The starting design is an antibody Fv set against the helices of a RelE/StbE family mRNA interferase toxin, from a type II toxin-antitoxin system of Candidatus Shapirobacteria.

Target: MVEIVFSKTFCKFYSDRIFHSLKLSDRFVEQVKLFSRNSSSPFLADHQLQGEMKKYRAFSVTSDIRIIYQIIGDQTVRFVDTSTHEQVYGK

Starting design: VH: QVQLVQSGAEVKKPGASVKVSCKASGYNVIYYHIHWVRQAPGQGLEWMGRIDPLLGLTKYAPRLQDRVTMTRDTSTSTVYMELSSLRSEDTAVYYCARGMFESKDDYWGQGTTVTVSS VL: DVVMTQSPLSLPVTLGQPASISCKSSQSLVDSDDDHPLHWFQQRPGQSPRRLIYKTSNRDSGVPDRFSGSGSGTDFTLKISRVEAEDVGVYYCMQTLQEPLTFGQGTRLEIK

All structures and binding effects here are predicted, not measured. Numbering is sequential along each chain; binder residues carry VH or VL, and unprefixed residues belong to the target.

In CDR-H2, VH L54, VH L55 and VH L57 cover an aromatic surface formed by F6, Y14, F19 and F28, while VH R50 hydrogen-bonds to the F19 backbone. CDR-H1 reaches K33, and CDR-H3 lies along K23, D26 and E30. VL D31 and VL D33 form salt bridges with K23.

The first variant combines VH D52->A and VH M100->L. The aspartate hydrogen-bonds to Y14 and touches F19; the methionine rests against D26 and E30. Predicted binding is stronger, and this becomes the running best. Alanine contacts both aromatic rings, while leucine makes no steady contact. Removing a charge from between the rings plausibly helps, though neither edit is tested alone.

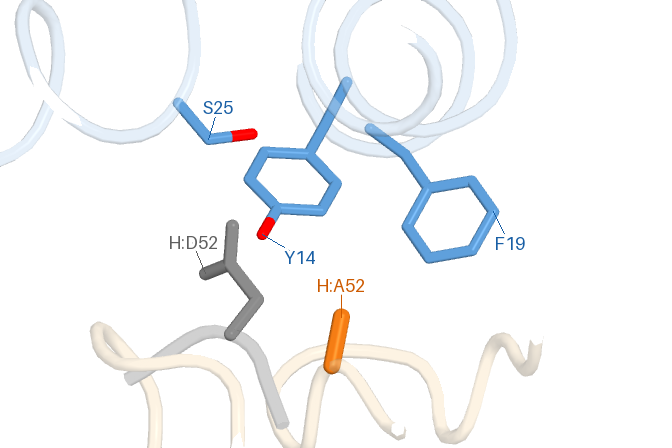
VH D52->A beside Y14, F19 and S25, with the old side chain gray, the new one orange and target residues blue. Here and below, any dashes link polar atoms that lie close in one sampled model; only those that persist from model to model count as bonds in the text.

Next come VH L57->D, VH D105->E, VL D33->G and VL L101->I. VH L57 covers Y14, S15 and F19, VH D105 grazes K33, VL D33 pairs with K23, and VL L101 touches L22. Predicted affinity decreases. The new aspartate hydrogen-bonds to S15 but leaves Y14, and the other replacements make no steady contact. One hydrogen bond probably cannot repay the lost packing and salt bridge.

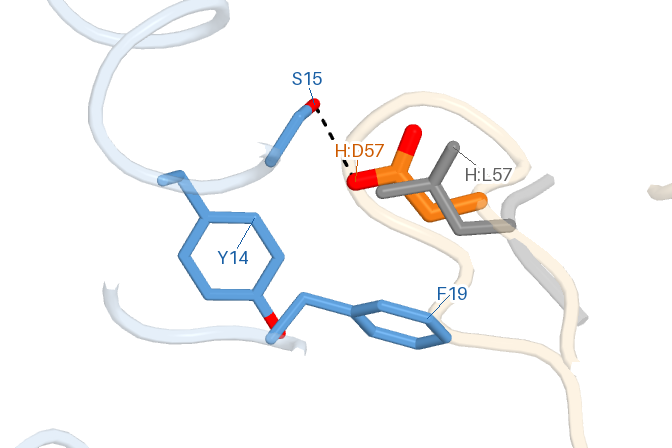
VH L57->D beside Y14, S15 and F19.

VH A52->L enlarges the residue against Y14 and F19, while VL D31->G replaces a partner of K23. The pair is predicted to impair binding. Leucine keeps only Y14, and the salt bridge disappears. Crowding, the lost charge pair or both could be responsible.

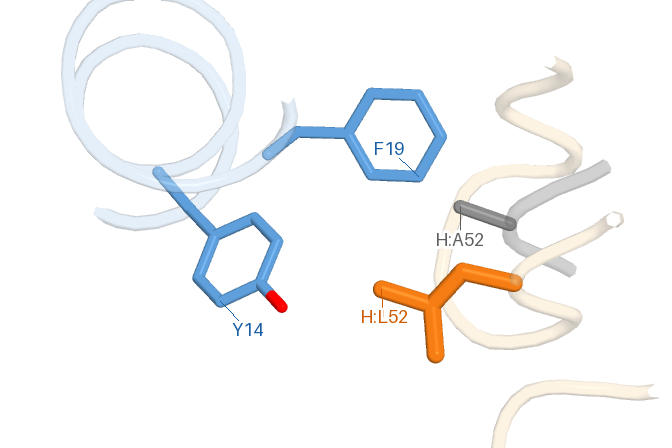
VH A52->L with Y14 and F19.

Another variant joins VH L55->S, VH L57->A and VH G99->M. In the running best, the first leucine touches C11, the second spans Y14, S15 and F19, and the glycine has no steady contact. Predicted binding is much stronger, and all three edits are carried forward. Serine keeps C11 and hydrogen-bonds to S15, alanine keeps F19, and methionine finds no steady partner. VH H33 gains a hydrogen bond to S25, and VH L54 reaches F10 and C11, suggesting that smaller side chains let the loops settle more closely.

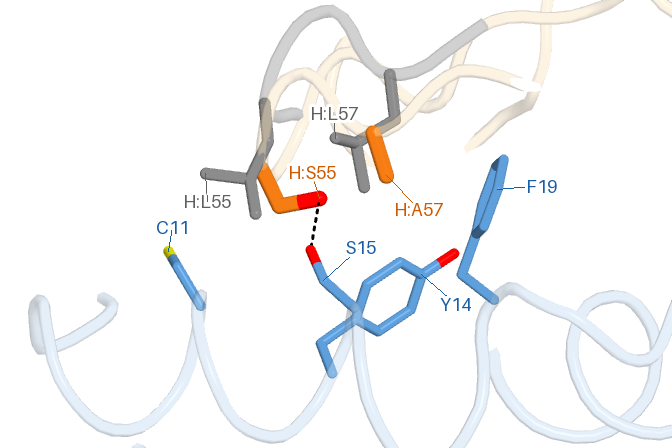
VH L55->S and VH L57->A with C11, Y14, S15 and F19.

VH A57->F and VL D33->Y put rings at positions that touch F19 and pair with K23, respectively. Predicted binding is weaker. Phenylalanine adds contact with S15, but tyrosine only leans against K23, and VH H33 trades its hydrogen bonds to Y14 and S25 for one to D26. The added bulk seems a poor exchange for those polar interactions.

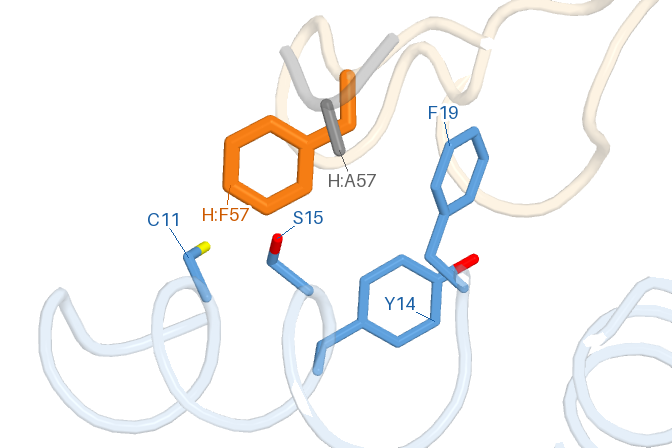
VH A57->F near C11, Y14, S15 and F19.

The next edits are VH S55->E at C11 and S15, VH K59->S at F19, VH F101->L at L22 and D26, and VL D31->Y at K23. Predicted affinity decreases sharply. Each replacement keeps its neighbours, yet the S15 hydrogen bond and one K23 salt bridge vanish, as does the bond from VH H33 to S25. Touching the same residues is apparently insufficient without matching chemistry.

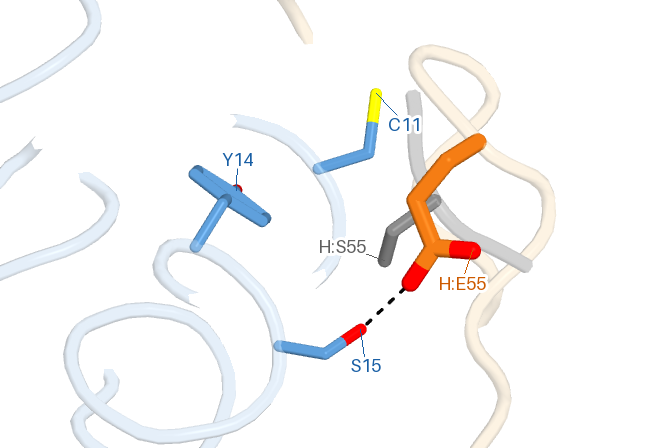
VH S55->E beside C11, Y14 and S15.

VH Y31->L changes a residue lying against F6 and V32, and VH S103->V one that grazes E30. With them come VH N28->T and VL D34->G, at positions without steady contacts. The set is predicted to improve binding and becomes the running best. Leucine meets F28 and V32, and valine rests against E30. Better nonpolar fit is a reasonable explanation, although the credit cannot be divided.

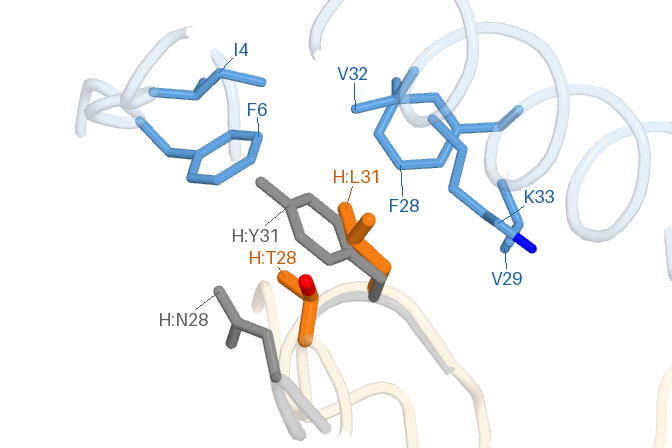
VH Y31->L and VH N28->T with I4, F6, F28, V29, V32 and K33.

VH L31->E alters that contact with F28 and V32, alongside VH S55->W at C11 and S15, VH A57->W at F19, and VH F101->H at L22 and D26. Predicted binding is much weaker. The tryptophans find aromatic partners and histidine adds a hydrogen bond to D26, but glutamate leaves the nonpolar patch and VH H33 loses its hydrogen bonds. The large rings probably force a different seating.

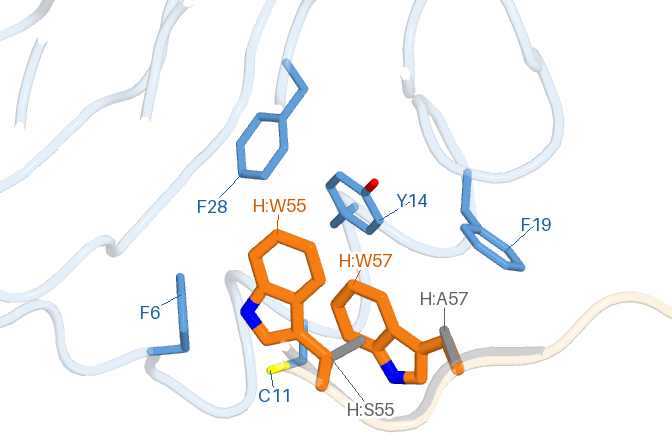
VH S55->W and VH A57->W near F6, C11, Y14, F19 and F28, with the old binder laid onto the new pose.

Side chains shrink with VH I30->T, VH H33->N and VH S55->G. Isoleucine touches F6, histidine bonds to Y14 and S25 beside F19, and serine bonds to S15 beside C11. Predicted affinity decreases. All three replacements merely brush their former partners, so they are likely too short to hold these interactions.

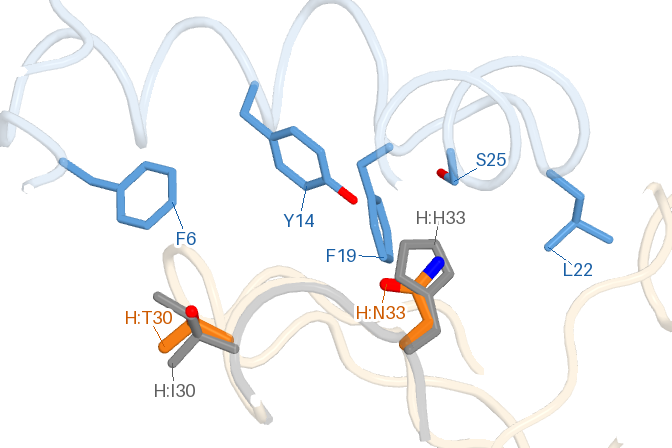
VH H33->N and VH I30->T with F6, Y14, F19, L22 and S25.

The following variant carries VH I51->D, VH L100->Y and VH F101->V. Isoleucine skims F19, leucine now touches D26, and phenylalanine contacts L22 while its backbone bonds to D26. These edits are predicted to impair binding. Tyrosine gains V29 and a hydrogen bond to E30, valine preserves the old contacts, and aspartate has no steady partner. Losses elsewhere, including the bond from VH Y32 to K33, may outweigh the gains.

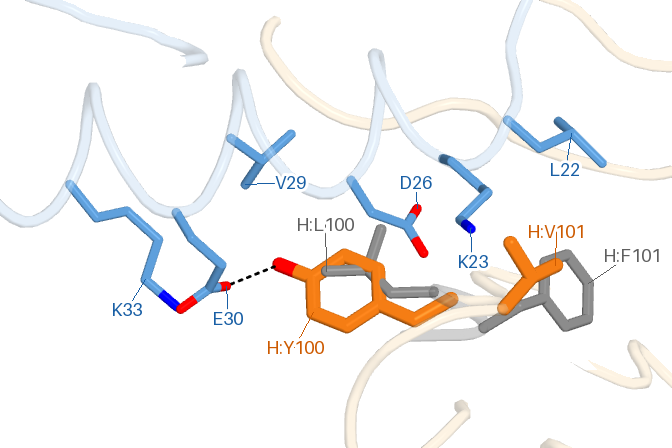
VH L100->Y and VH F101->V with L22, K23, D26, V29, E30 and K33.

In CDR-H1, VH I30->L, VH Y32->L and VH H33->L replace the contact with F6, the hydrogen bond to K33, and the bonds to Y14 and S25, respectively. VL T96->V changes a glancing contact with L22. Predicted binding is far weaker. VH L30 loses F6, while the other leucines stay against V29, F19 and S25. Their side chains cannot form hydrogen bonds, which probably explains part of the loss.

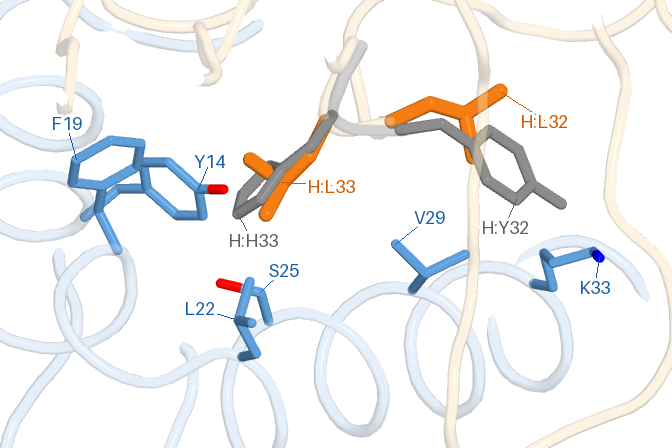
VH H33->L and VH Y32->L with Y14, F19, L22, S25, V29 and K33.

VH Y32->F, VH R50->K, VH S55->K and VL D31->T change the polar partners of K33, the F19 backbone, S15 and K23, in that order. Predicted affinity decreases greatly. The binder cannot be placed reliably on the target, so there are no new contacts to explain the result.

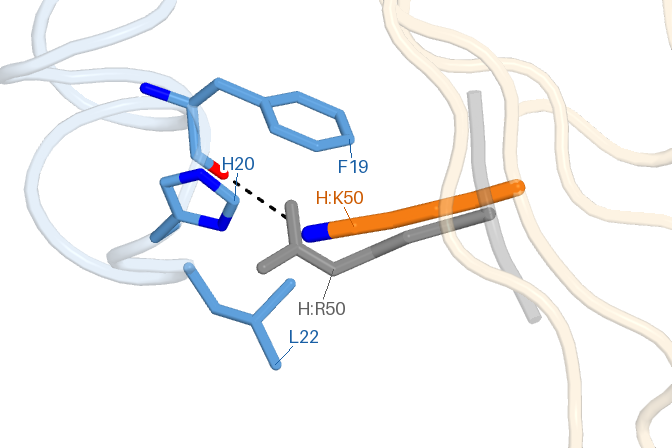
VH R50->K with F19, H20 and L22.

Next are VH R50->I, VH L54->V and VH L100->Y. Arginine holds F19 and L22, VH L54 nestles among F6, C11, Y14 and F28, and VH L100 touches D26. The combination is predicted to impair binding severely. Isoleucine loses L22 and the F19 backbone bond, and valine loses C11 and F28, while tyrosine adds V29. Reduced reach in CDR-H2 is a likely cause.

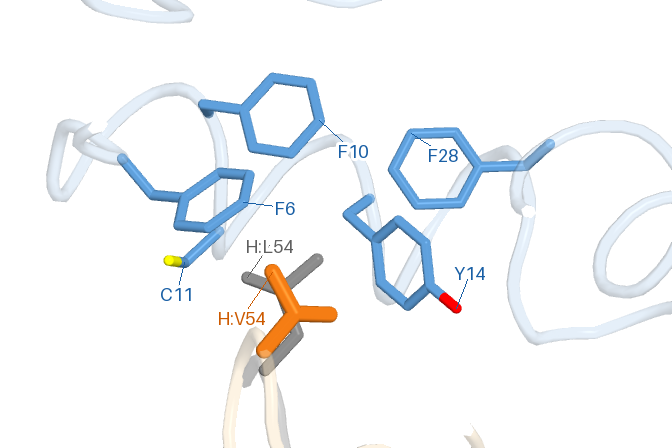
VH L54->V among F6, F10, C11, Y14 and F28.

The same three positions, with the same starting contacts, take VH R50->F, VH L54->F and VH L100->I, joined by VH I51->R at the edge of F19. Predicted binding is much weaker. VH F50 keeps F19 and L22 without the backbone bond. VH F54 gains F10 and V32, but VH L31 loses F28 and V32, suggesting that the larger ring displaces a useful neighbour.

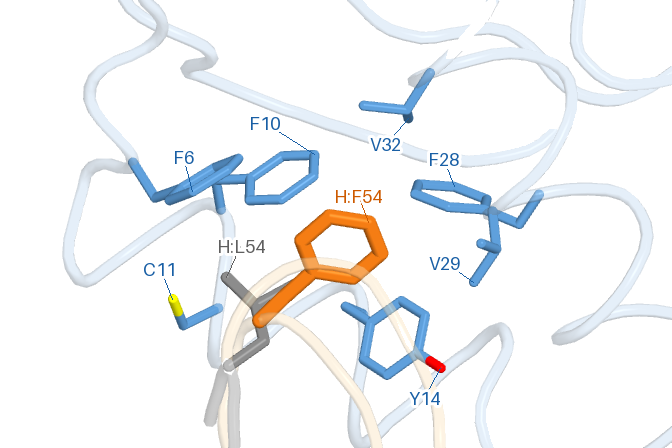
VH L54->F with F6, F10, C11, Y14, F28, V29 and V32.

VH L54->E brings charge to the F6, C11, Y14 and F28 cluster, together with VL D31->A at K23 and VL L101->Y at L22. Predicted affinity decreases. Glutamate retains only F6, as might be expected of a charge facing nonpolar groups. Tyrosine keeps L22, and alanine loses the K23 salt bridge, though VH E102 forms another.

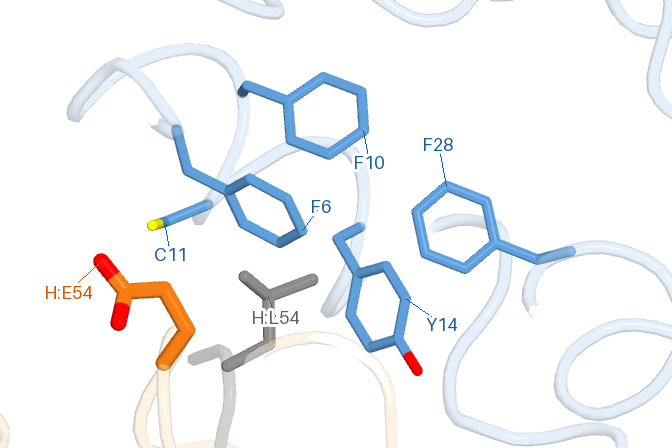
VH L54->E beside F6, F10, C11, Y14 and F28.

VH I30->L changes a contact with F6, and VH E102->Q one with K23 and D26. VH K104->S and VL T56->V fall at positions without steady contacts. Predicted binding is essentially unchanged, and the running best stays. Leucine keeps F6 and glutamine keeps both partners, presumably because the hydrogen bond to D26 uses the binder's backbone and needs no side-chain charge.

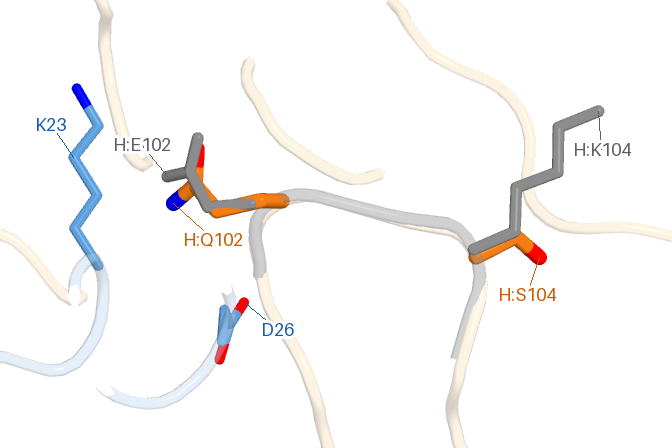
VH E102->Q and VH K104->S with K23 and D26.

VH L54->F is now paired with VL D31->S, replacing the leucine in the aromatic cluster and an aspartate bridging to K23. Predicted binding is weaker. The ring adds F10, but serine scarcely reaches K23, and hydrogen bonds to S15 and S25 disappear elsewhere. The ring may push neighbouring residues out of position, although the lost charge could also account for the result.

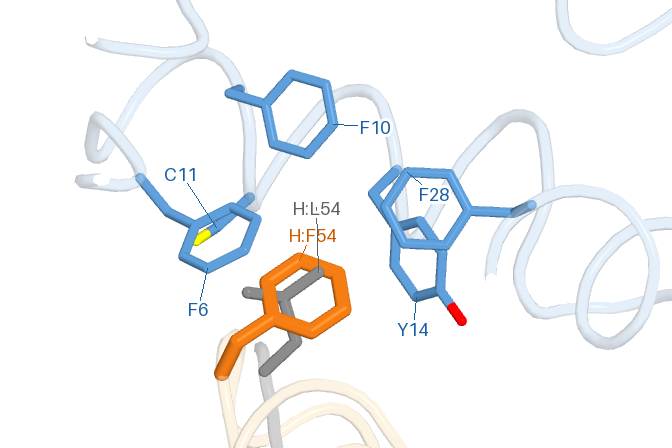
VH L54->F among F6, F10, C11, Y14 and F28.

VH L31->F at F28 and V32 comes with VH S55->L at C11 and S15, VH L100->M at D26, and VL T96->S near L22. Predicted affinity decreases steeply. Leucine and methionine widen their contacts, but phenylalanine loses F28, the S15 bond goes, and VH A52 leaves Y14. Extra bulk again appears to spoil the fit.

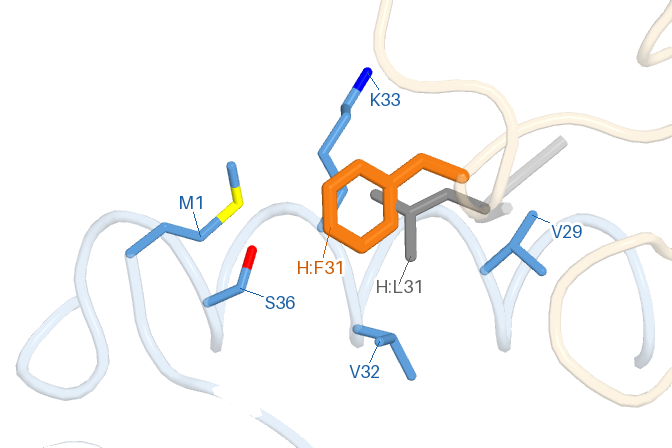
VH L31->F near M1, V29, V32, K33 and S36, with the old binder laid onto the new pose.

The best design overall carries VH N28->T, VH Y31->L, VH D52->A, VH L55->S, VH L57->A, VH G99->M, VH M100->L, VH S103->V and VL D34->G. Its interface is modelled with confidence, and its predicted binding is much stronger than the starting design's.

Final design: VH: QVQLVQSGAEVKKPGASVKVSCKASGYTVILYHIHWVRQAPGQGLEWMGRIAPLSGATKYAPRLQDRVTMTRDTSTSTVYMELSSLRSEDTAVYYCARMLFEVKDDYWGQGTTVTVSS VL: DVVMTQSPLSLPVTLGQPASISCKSSQSLVDSDGDHPLHWFQQRPGQSPRRLIYKTSNRDSGVPDRFSGSGSGTDFTLKISRVEAEDVGVYYCMQTLQEPLTFGQGTRLEIK

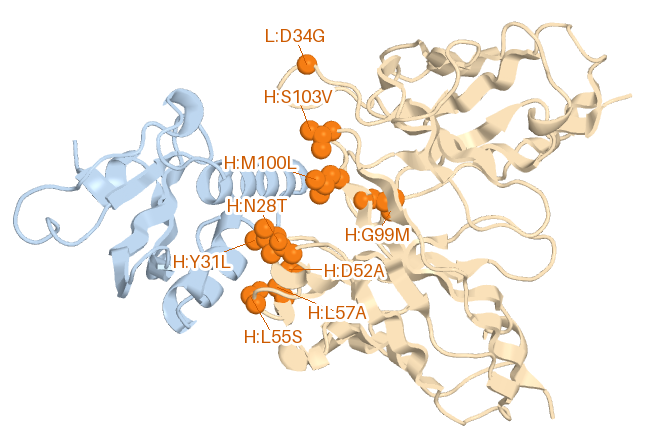
The final complex, with the target pale blue, the binder pale orange and side chains that differ from the start as orange spheres.

Because the edits come in groups, preferences at single positions remain inferences. Against the target's aromatic surface, the predictions favor modest nonpolar side chains: VH L31 and VH L54 around F28, with VH A52 and VH A57 beside F19. Around this core they favor well-placed hydrogen bonds, from VH H33 to Y14 and S25, VH S55 to S15, VH R50 to the F19 backbone, and VH Y32 to K33. K23 suits an acidic cluster, supplied by VL D31, VL D33 and VL D35, while D26 is held by the backbone of VH F101 and VH E102.

The predictions argue against charge facing the aromatic surface, bulky replacements in CDR-H2, and giving up these hydrogen bonds or salt bridges for extra packing.